User: The target is a bacterial nuclear transport factor 2 family protein: MLRLQPFWEKRASARDQNTMATEAEKSSIAENFIAALRNRDWKLLHTLFTEDAVWSLPGSSLISGEAQGADAVVVRARLITSYNLTFTLKHILIGQYGVALSLNNTAERDGKILDEHLATVFSLRNGKIARIDTYLSDVDMANAFFV

The starting binder is a nanobody, numbered sequentially along its chain: QVQLQESGGGLVAAGGSLRLSCAASGNLSRFLVMGWYRQAPGKERELVASIIVEKKTDYADSVKGRFTISRDNAKNTVYLAMASLKPEDTAVYYCAAAFNLGPRGGRYRPEDWDYWGQGTQVTVSS

Folding the sequences together gives this model.
């Protein structure tokens, strides 16, 4: 007769692996992410993700929706940087299971102004980024700019 | 190195349809832009259609409404669906790929592409 284990016991074991990342390790991942974007270091950026990583970004713009897999995540980053944004890091925010960037992104293109504040929230698995959830201050502005 | 190989060309009667495929030997998702060019005898190679990631498409005026570009990263393939074909569509069709957007956000010149296919002949009989 198989003994059923409670759901939280199985999830607690997986969460213990994720919550064992130190604040310094979380900060290093976030710093490497923004450094890779600023330096256009796509090889470094790719190493930060699990192979099955997902990037979710709101809106209906060219950069919006889900990007599935590390290759697609890096392609989205390359597309975003092709708009020549200025990335202003405000804070690295430490979470129980991950880390987030508080950013202000600015740009001007074809008479359109981008001035958005955003959170880029990383969910970690085994020391790598398994998921990015992006939160934007003005989705309509992003939809109009990223065309 | 990535290799691009076109297929699906051939002879078709005016008003007919063809679907071209471009298979990539490597991971297609690494390219921001895929495109189809054509070159008719005695003419310069012209951009027919382009697609940025899986979303933004652009077409030459001469093919708008008749041709559709798409890409399937899971199958490592880019397609050009051609309908209502005309004799003036007769050309060698080339697939192309680029890692980055061109200098003015989609204004592509032949030198802006990183890889080219060998081409496939499309002949539309009158």
């Amino acid at each position: 007769m198989l003994r059923l284990q409670p759901f939280w016991e199985k999830r607690a074991s997986a969460r213990d692996q994720n919550t064992m990342a130190t604040e310094a390790e979380k900060s290093s991942i976030a710093e490497n992410f923004i450094a890779a974007l600023r330096n256009r270091d796509w090889k470094l950026l790719h190493t930060l993700f699990t192979e099955d990583a997902v990037w979710s970004l709101p809106g209906s713009s060219l950069i919006s929706g889900e990007a599935q897999g590390a290759d697609a995540v890096v392609v989205r980053a390359r597309l975003i940087t092709s708009y020549n944004l200025t990335f202003t890091l405000k804070h690295i925010l430490i979470g129980q299971y991950g880390v987030a960037l508080s950013l202000n992104n600015t740009a001007e293109r074809d008479g359109k102004i981008l001035d958005e504040h955003l959170a880029t929230v990383f969910s970690l698995r085994n020391g790598k980024i398994a998921r990015i959830d992006t939160y934007l201050s003005d989705v309509d502005m992003a939809n109009a700019f990223f065309v | 190195q990535v290799q691009l190989q076109e297929s699906g060309g051939g002879l078709v009667a005016a008003g007919g349809s063809l679907r071209l495929s471009c298979a990539a030997s490597g991971n297609l998702s690494r390219f921001l832009v895929m495109g189809w060019y054509r070159q008719a005898p005695g003419k310069e190679r012209e951009l027919v259609a382009s697609i940025i990631v899986e979303k933004k498409t652009d077409y030459a005026d001469s093919v708008k409404g008749r041709f559709t570009i798409s890409r399937d990263n899971a199958k490592n393939t880019v397609y050009l669906a051609m309908a209502s074909l005309k004799p003036e569509d007769t050309a060698v069709y080339y697939c192309a790929a680029a890692f980055n957007l061109g200098p003015r956000g989609g204004r592509y010149r032949p030198e802006d592409w990183d890889y080219w296919g060998q081409g496939t002949q499309v002949t539309v009989s009158s």

All structures here, and all judgments of whether binding rises, falls or holds, are computed rather than measured.

Do the binder replacements N27S and L32N in CDR1, with V53L in CDR2, weaken or strengthen the association with the target?

Reply: They are predicted to weaken it greatly. In the starting design, N27 hydrogen-bonds to target D71, L32 packs against target V75, R78 and L79, and V53 only grazes the surface. The variant cannot be placed reliably. A polar asparagine plausibly suits L32's largely nonpolar patch poorly, but the three effects cannot be separated. The starting design remains the reference.

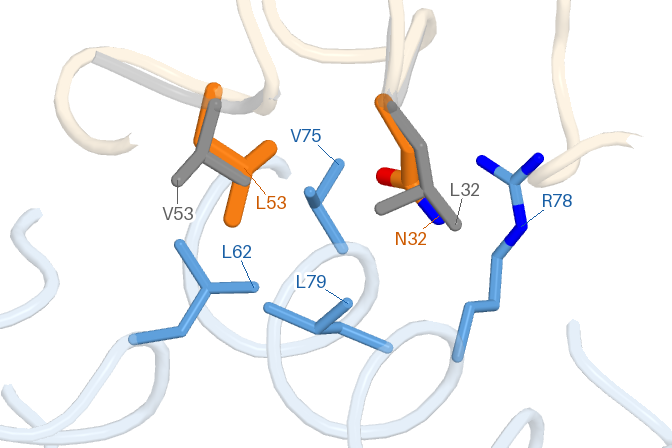
L32N and V53L laid onto the earlier pose near target L62, V75, R78 and L79, with old side chains gray, new ones orange and target residues blue. In every panel, a dashed line is a polar contact in that particular model; a bond that most other predictions lack is treated as absent in the text.

User: Does R30L, in CDR1, improve recognition of the target?

Reply: Yes, predicted recognition improves, and this design becomes the reference. Either residue hydrogen-bonds through its backbone to target R78, so the benefit may come from removing a positive charge near that arginine. Elsewhere, binder K55 gains a hydrogen bond to the backbone of target L62, while N27 loses its bond to target D71.

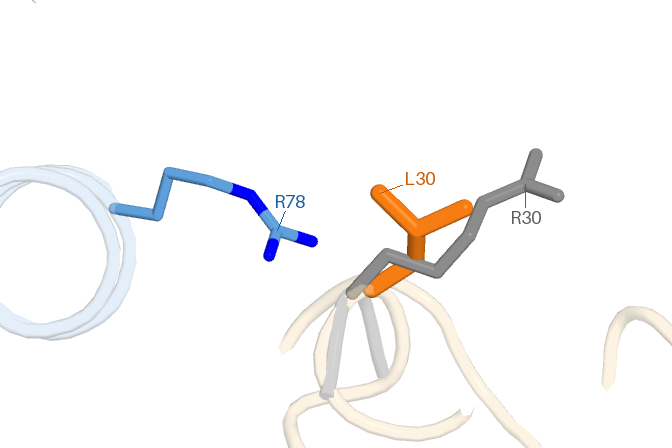
R30L beside target R78, with the old binder laid onto the new pose.

User: Is binding increased, decreased or unchanged by L32F?

Reply: Sharply decreased, by prediction, so L32 stays. The leucine rests against target R78 and L79, whereas phenylalanine leaves the binder without a dependable pose. Both are hydrophobic, which suggests the rigid ring is too bulky for this spot.

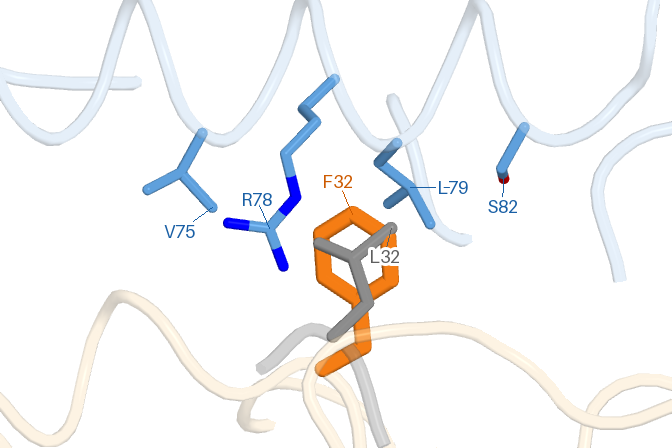
L32F with target V75, R78, L79 and S82.

User: Does a design with F99L and L101Y, both in CDR3, outperform the reference?

Reply: No, they are predicted to perform alike, and the reference stands. Position 99 keeps its backbone hydrogen bond to target R78, which needs no ring. L101 packs against target L79, S82 and Y83. Tyrosine gives up S82 but reaches target L62 and V147, hydrogen-bonding to the latter's backbone. That longer reach brings no net gain in this pair.

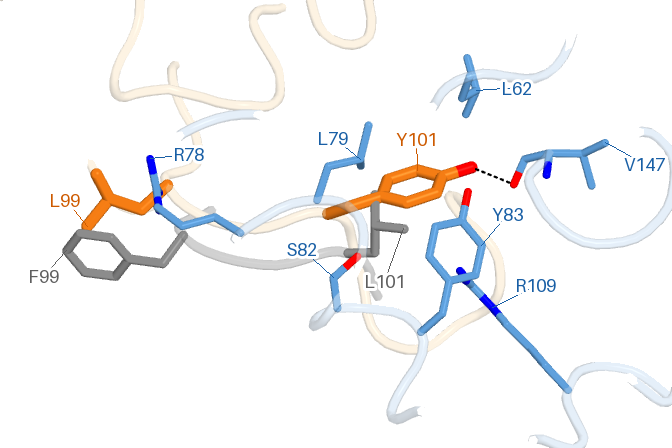
L101Y and F99L with target L62, R78, L79, Y83 and V147.

User: Does L32I, with K56H in CDR2, weaken or strengthen the association?

Reply: Neither, in the predictions, so neither is kept. Isoleucine sits against target R78 and L79 as leucine does, consistent with a site that accepts aliphatic side chains of this size. Histidine preserves the lysine's contact with target L62. Binder N27 and N100 gain hydrogen bonds to target D71 and R78, while K55 loses its bond to target L62 and L101 leaves target S82.

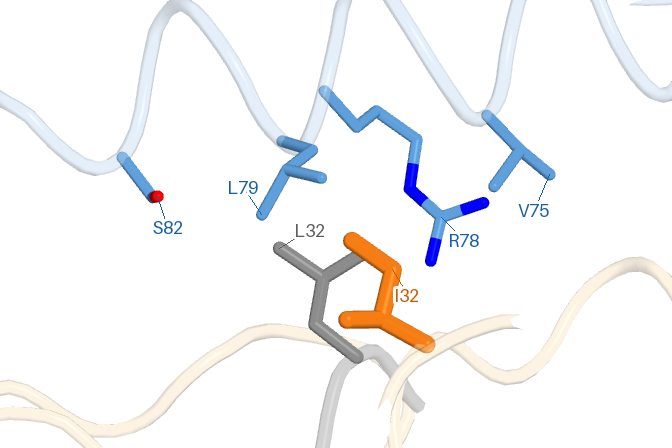
L32I with target V75, R78, L79 and S82.

User: Does S29Y in CDR1, with N100W and L101M in CDR3, improve recognition?

Reply: No, predicted recognition is much worse, and the reference holds. S29 and N100 only brush target V75 and S82, respectively, while L101 lies against target L79, S82 and Y83. No trustworthy pose emerges for the variant. The large rings may crowd the interface, or methionine may fit less well; the combination cannot tell us which.

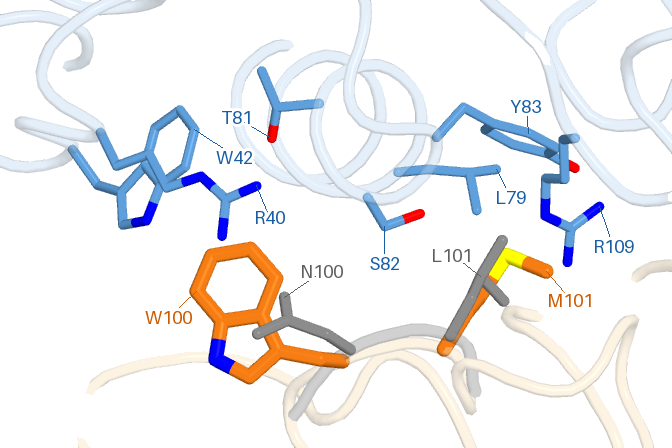
L101M and N100W with target R40, W42, L79, S82 and Y83.

User: How would you classify the effect on binding of L32F with L101Y?

Reply: As a large predicted decrease, and the pair is dropped. Both leucines pack against target L79 in the reference, and with rings in their place the binder finds no reliable position. L32F does this alone, whereas L101Y is tolerated alongside F99L, so position 32 is the likely cause.

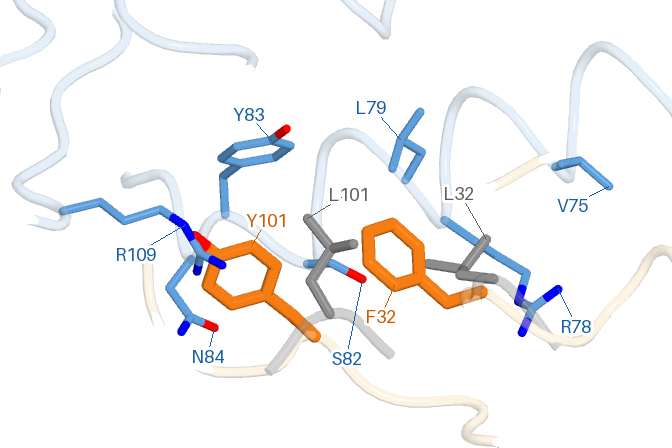
L101Y and L32F laid onto the earlier pose near target R78, L79, S82 and Y83.

User: Does the N100I design outperform the reference?

Reply: No, it is predicted to underperform, so N100 stays. Asparagine lightly touches target S82, but isoleucine makes no lasting contact, and neighboring L101 also loses S82. A branched, nonpolar side chain may suit this polar spot poorly or shift the loop.

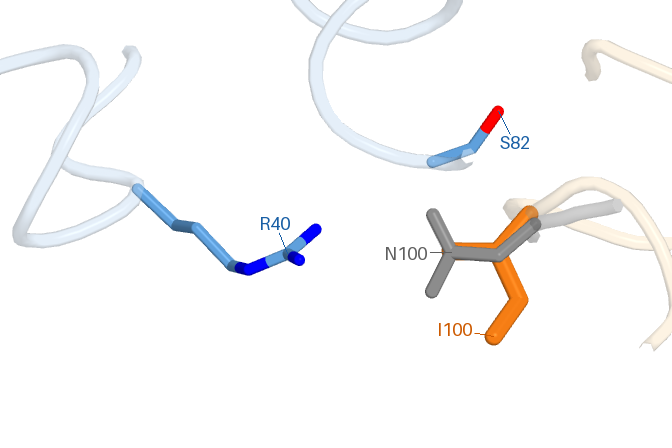
N100I with target R40 and S82.

User: Do S29R and F31L in CDR1, with L101I, weaken or strengthen the association?

Reply: They are expected to weaken it, and none is carried forward. Position 29 trades a faint contact with target V75 for one with target R78, position 31 loses its slight touch on R78, and I101 keeps leucine's partners. Binder L30 gains packing against target V75, and binder R107 forms a salt bridge with target D110. These contacts do not explain the decline, though R29 brings positive charge near R78.

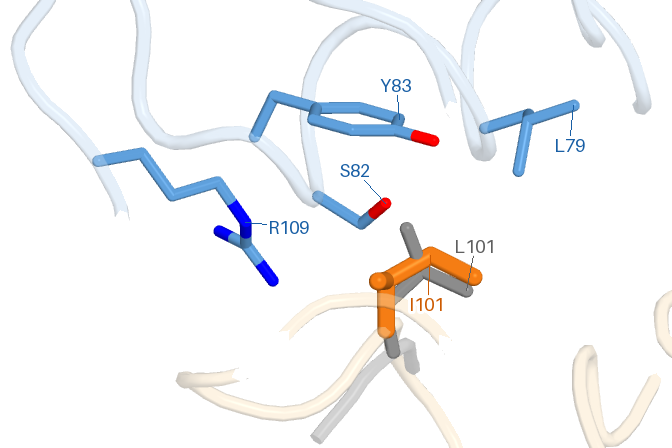
L101I with target L79, S82, Y83 and R109.

User: Does K56W, with G105H in CDR3, improve recognition?

Reply: No, modelled recognition worsens, leaving the reference unchanged. Tryptophan extends the lysine's contact with target L62 to S61 and V147. G105 merely skims target R109 and D110, whereas histidine packs against D110 and hydrogen-bonds to it through both backbone and side chain. The added contacts leave the loss unexplained, and neither replacement can be singled out.

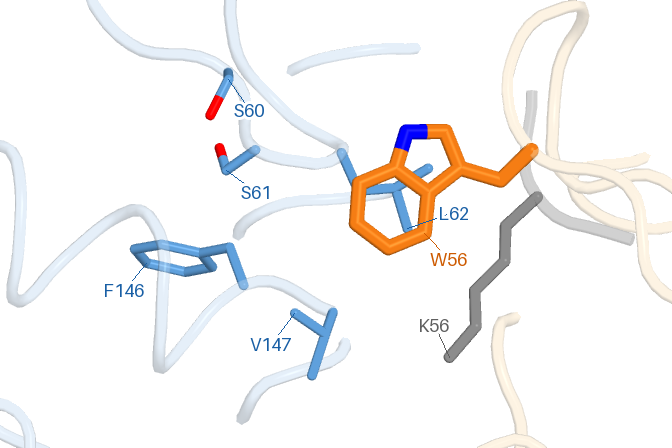
K56W with target S60, S61, L62, F146 and V147.

User: Is binding increased, decreased or unchanged by S29V, G105L and the binder's CDR3 replacement R109L?

Reply: Increased, by prediction, and all three enter the new reference. Unlike glycine, L105 packs against target V147, a fitting nonpolar partner, and its backbone hydrogen-bonds to target D110. V29 just grazes target R78, and binder position 109 has no stable contact before or after. Binder L30 gains target V75, while K55 loses its bond to the backbone of target S64. L105 is the most visible change, but its share is not isolated.

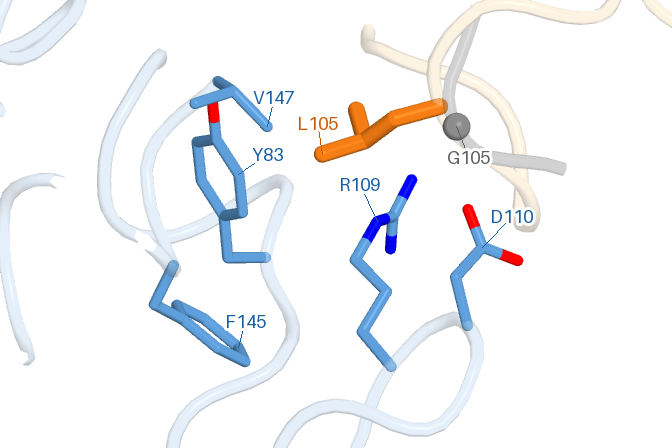
G105L with target Y83, R109, D110, F145 and V147.

User: Does a design with L30R, F99V and L105G outperform this reference?

Reply: No, it underperforms in the predictions and is set aside. R30 retains the contacts with target V75 and R78, and V99 retains the backbone bond to R78. Glycine gives up the bond to target D110 and the packing against V147. Binder N100 loses a hydrogen bond to target S82, although V29 gains packing against target R78 and K55 regains target S64. The restored charge and the missing side chain at 105 could both contribute.

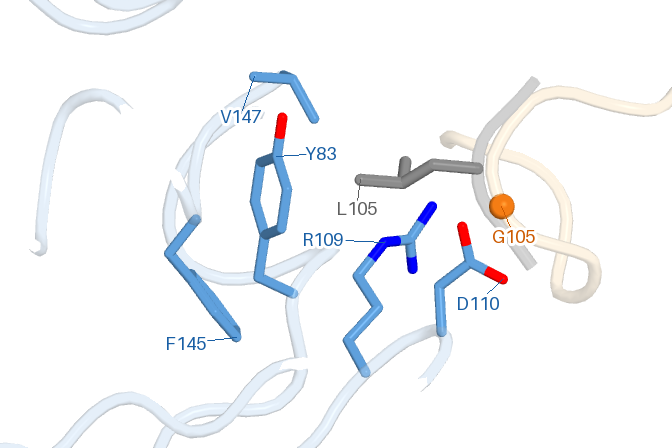
L105G with target Y83, R109, D110, F145 and V147.

User: Does L30H, with G102F and L105F in CDR3, weaken or strengthen the association?

Reply: It weakens it considerably in the model, so the reference stays. H30 keeps the backbone bond to target R78 but leaves V75. F102 keeps glycine's backbone bond to target R109 without adding packing. F105 spreads across target Y83, R109, D110, K112 and V147 but loses the backbone bond to D110. Binder N100 again loses target S82, and K55 regains target S64. Replacing a flexible glycine may strain the loop, though no single cause is established.

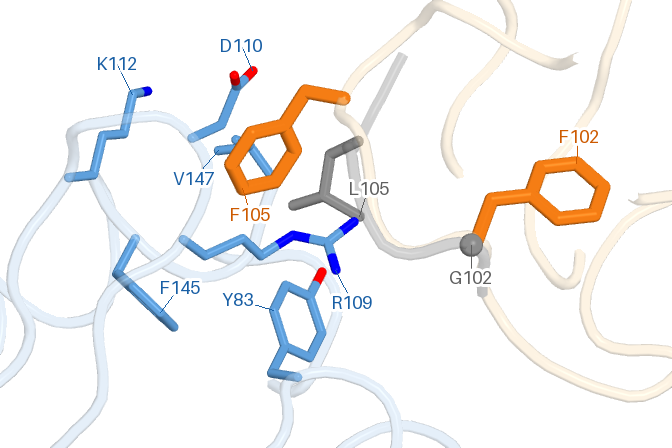
L105F and G102F with target Y83, R109, D110, K112 and V147.

User: Does N100D with L105Y improve recognition?

Reply: Yes, computed recognition improves, making this design the reference. D100 keeps asparagine's hydrogen bond to target S82, and its negative charge may suit this arginine-rich surface. Y105 retains the backbone bond to target D110, packs against target R109, D110, K112, F145 and V147, and hydrogen-bonds to the backbone of F145. A ring with a polar tip plausibly suits that mixed patch. Binder R104 also gains a backbone bond to target R109 and packing against D110. The two replacements' contributions cannot be separated.

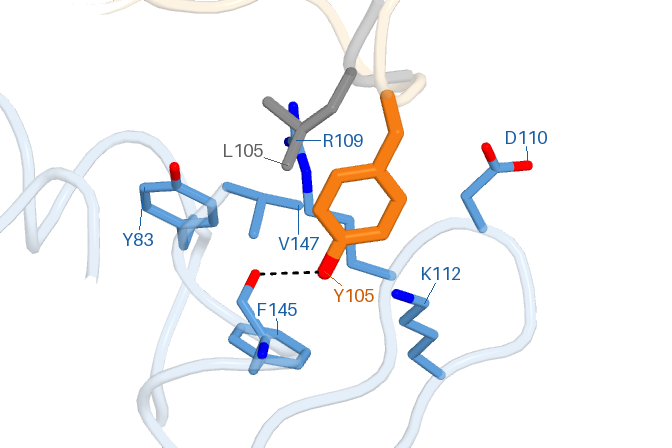
L105Y with target Y83, R109, D110, K112, F145 and V147.

User: How would you classify the effect on binding of L32Y with K55G in CDR2?

Reply: As a steep predicted decrease, and neither is kept. L32 packs against target R78 and L79. K55 rests on target L62 and hydrogen-bonds to the backbones of L62 and S64, despite the like charge of nearby target R76. The variant has no convincing pose. Tyrosine probably crowds the site as phenylalanine seems to, and glycine removes the lysine's reach, so either could be responsible.

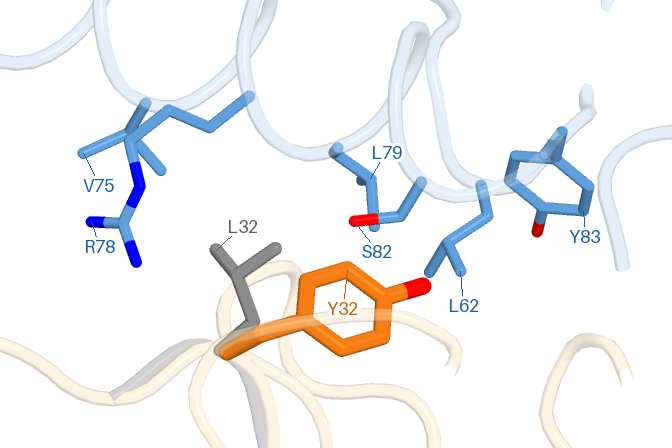
L32Y laid onto the earlier pose near target V75, R78, L79 and S82.

User: Does the V53I design outperform the reference?

Reply: No, the two are expected to perform alike, so V53 stays. Valine packs against target V75, whereas isoleucine only brushes target L79, suggesting that this CDR2 contact has some latitude.

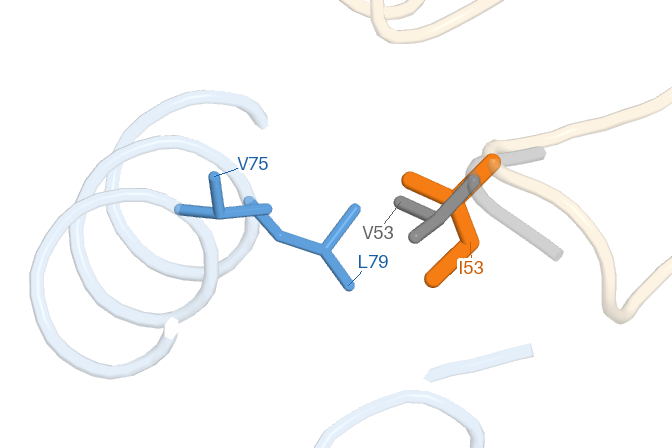
V53I with target V75 and L79.

User: Which design is best overall, and what does this target want from a binder?

Reply: The best carries S29V, R30L, N100D, G105Y and R109L. It has a confidently modelled interface and is predicted to bind far better than the start: QVQLQESGGGLVAAGGSLRLSCAASGNLVLFLVMGWYRQAPGKERELVASIIVEKKTDYADSVKGRFTISRDNAKNTVYLAMASLKPEDTAVYYCAAAFDLGPRYGRYLPEDWDYWGQGTQVTVSS

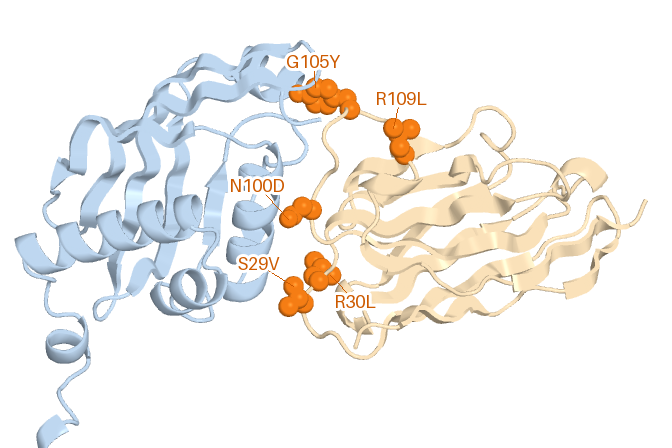
The whole final complex, with the target pale blue, the binder pale orange and side chains that differ from the start as orange spheres.

Against the target helix bearing V75, R78, L79, S82 and Y83, the predictions favor aliphatic side chains: leucine over arginine at binder position 30, leucine or isoleucine at 32, and leucine at 101, where tyrosine can be tolerated. Backbone bonds from binder 30 and 99 hold target R78, and a small polar residue at 100, aspartate in the best design, meets target S82.

In CDR2, I52 and K55 cover target L62, with the lysine bonding to the target's backbone, while K56 contacts target V147. In CDR3, the backbones of G102 and R104 hold target R109, and the best design places tyrosine at 105, between target D110 and F145.

The predictions argue most clearly against an aromatic ring at binder 32, and also against isoleucine at 100 and arginine at 30. Replacing K55 or G102 calls for caution, though the evidence comes only from combinations. Extra contacts alone do not ensure better predicted binding.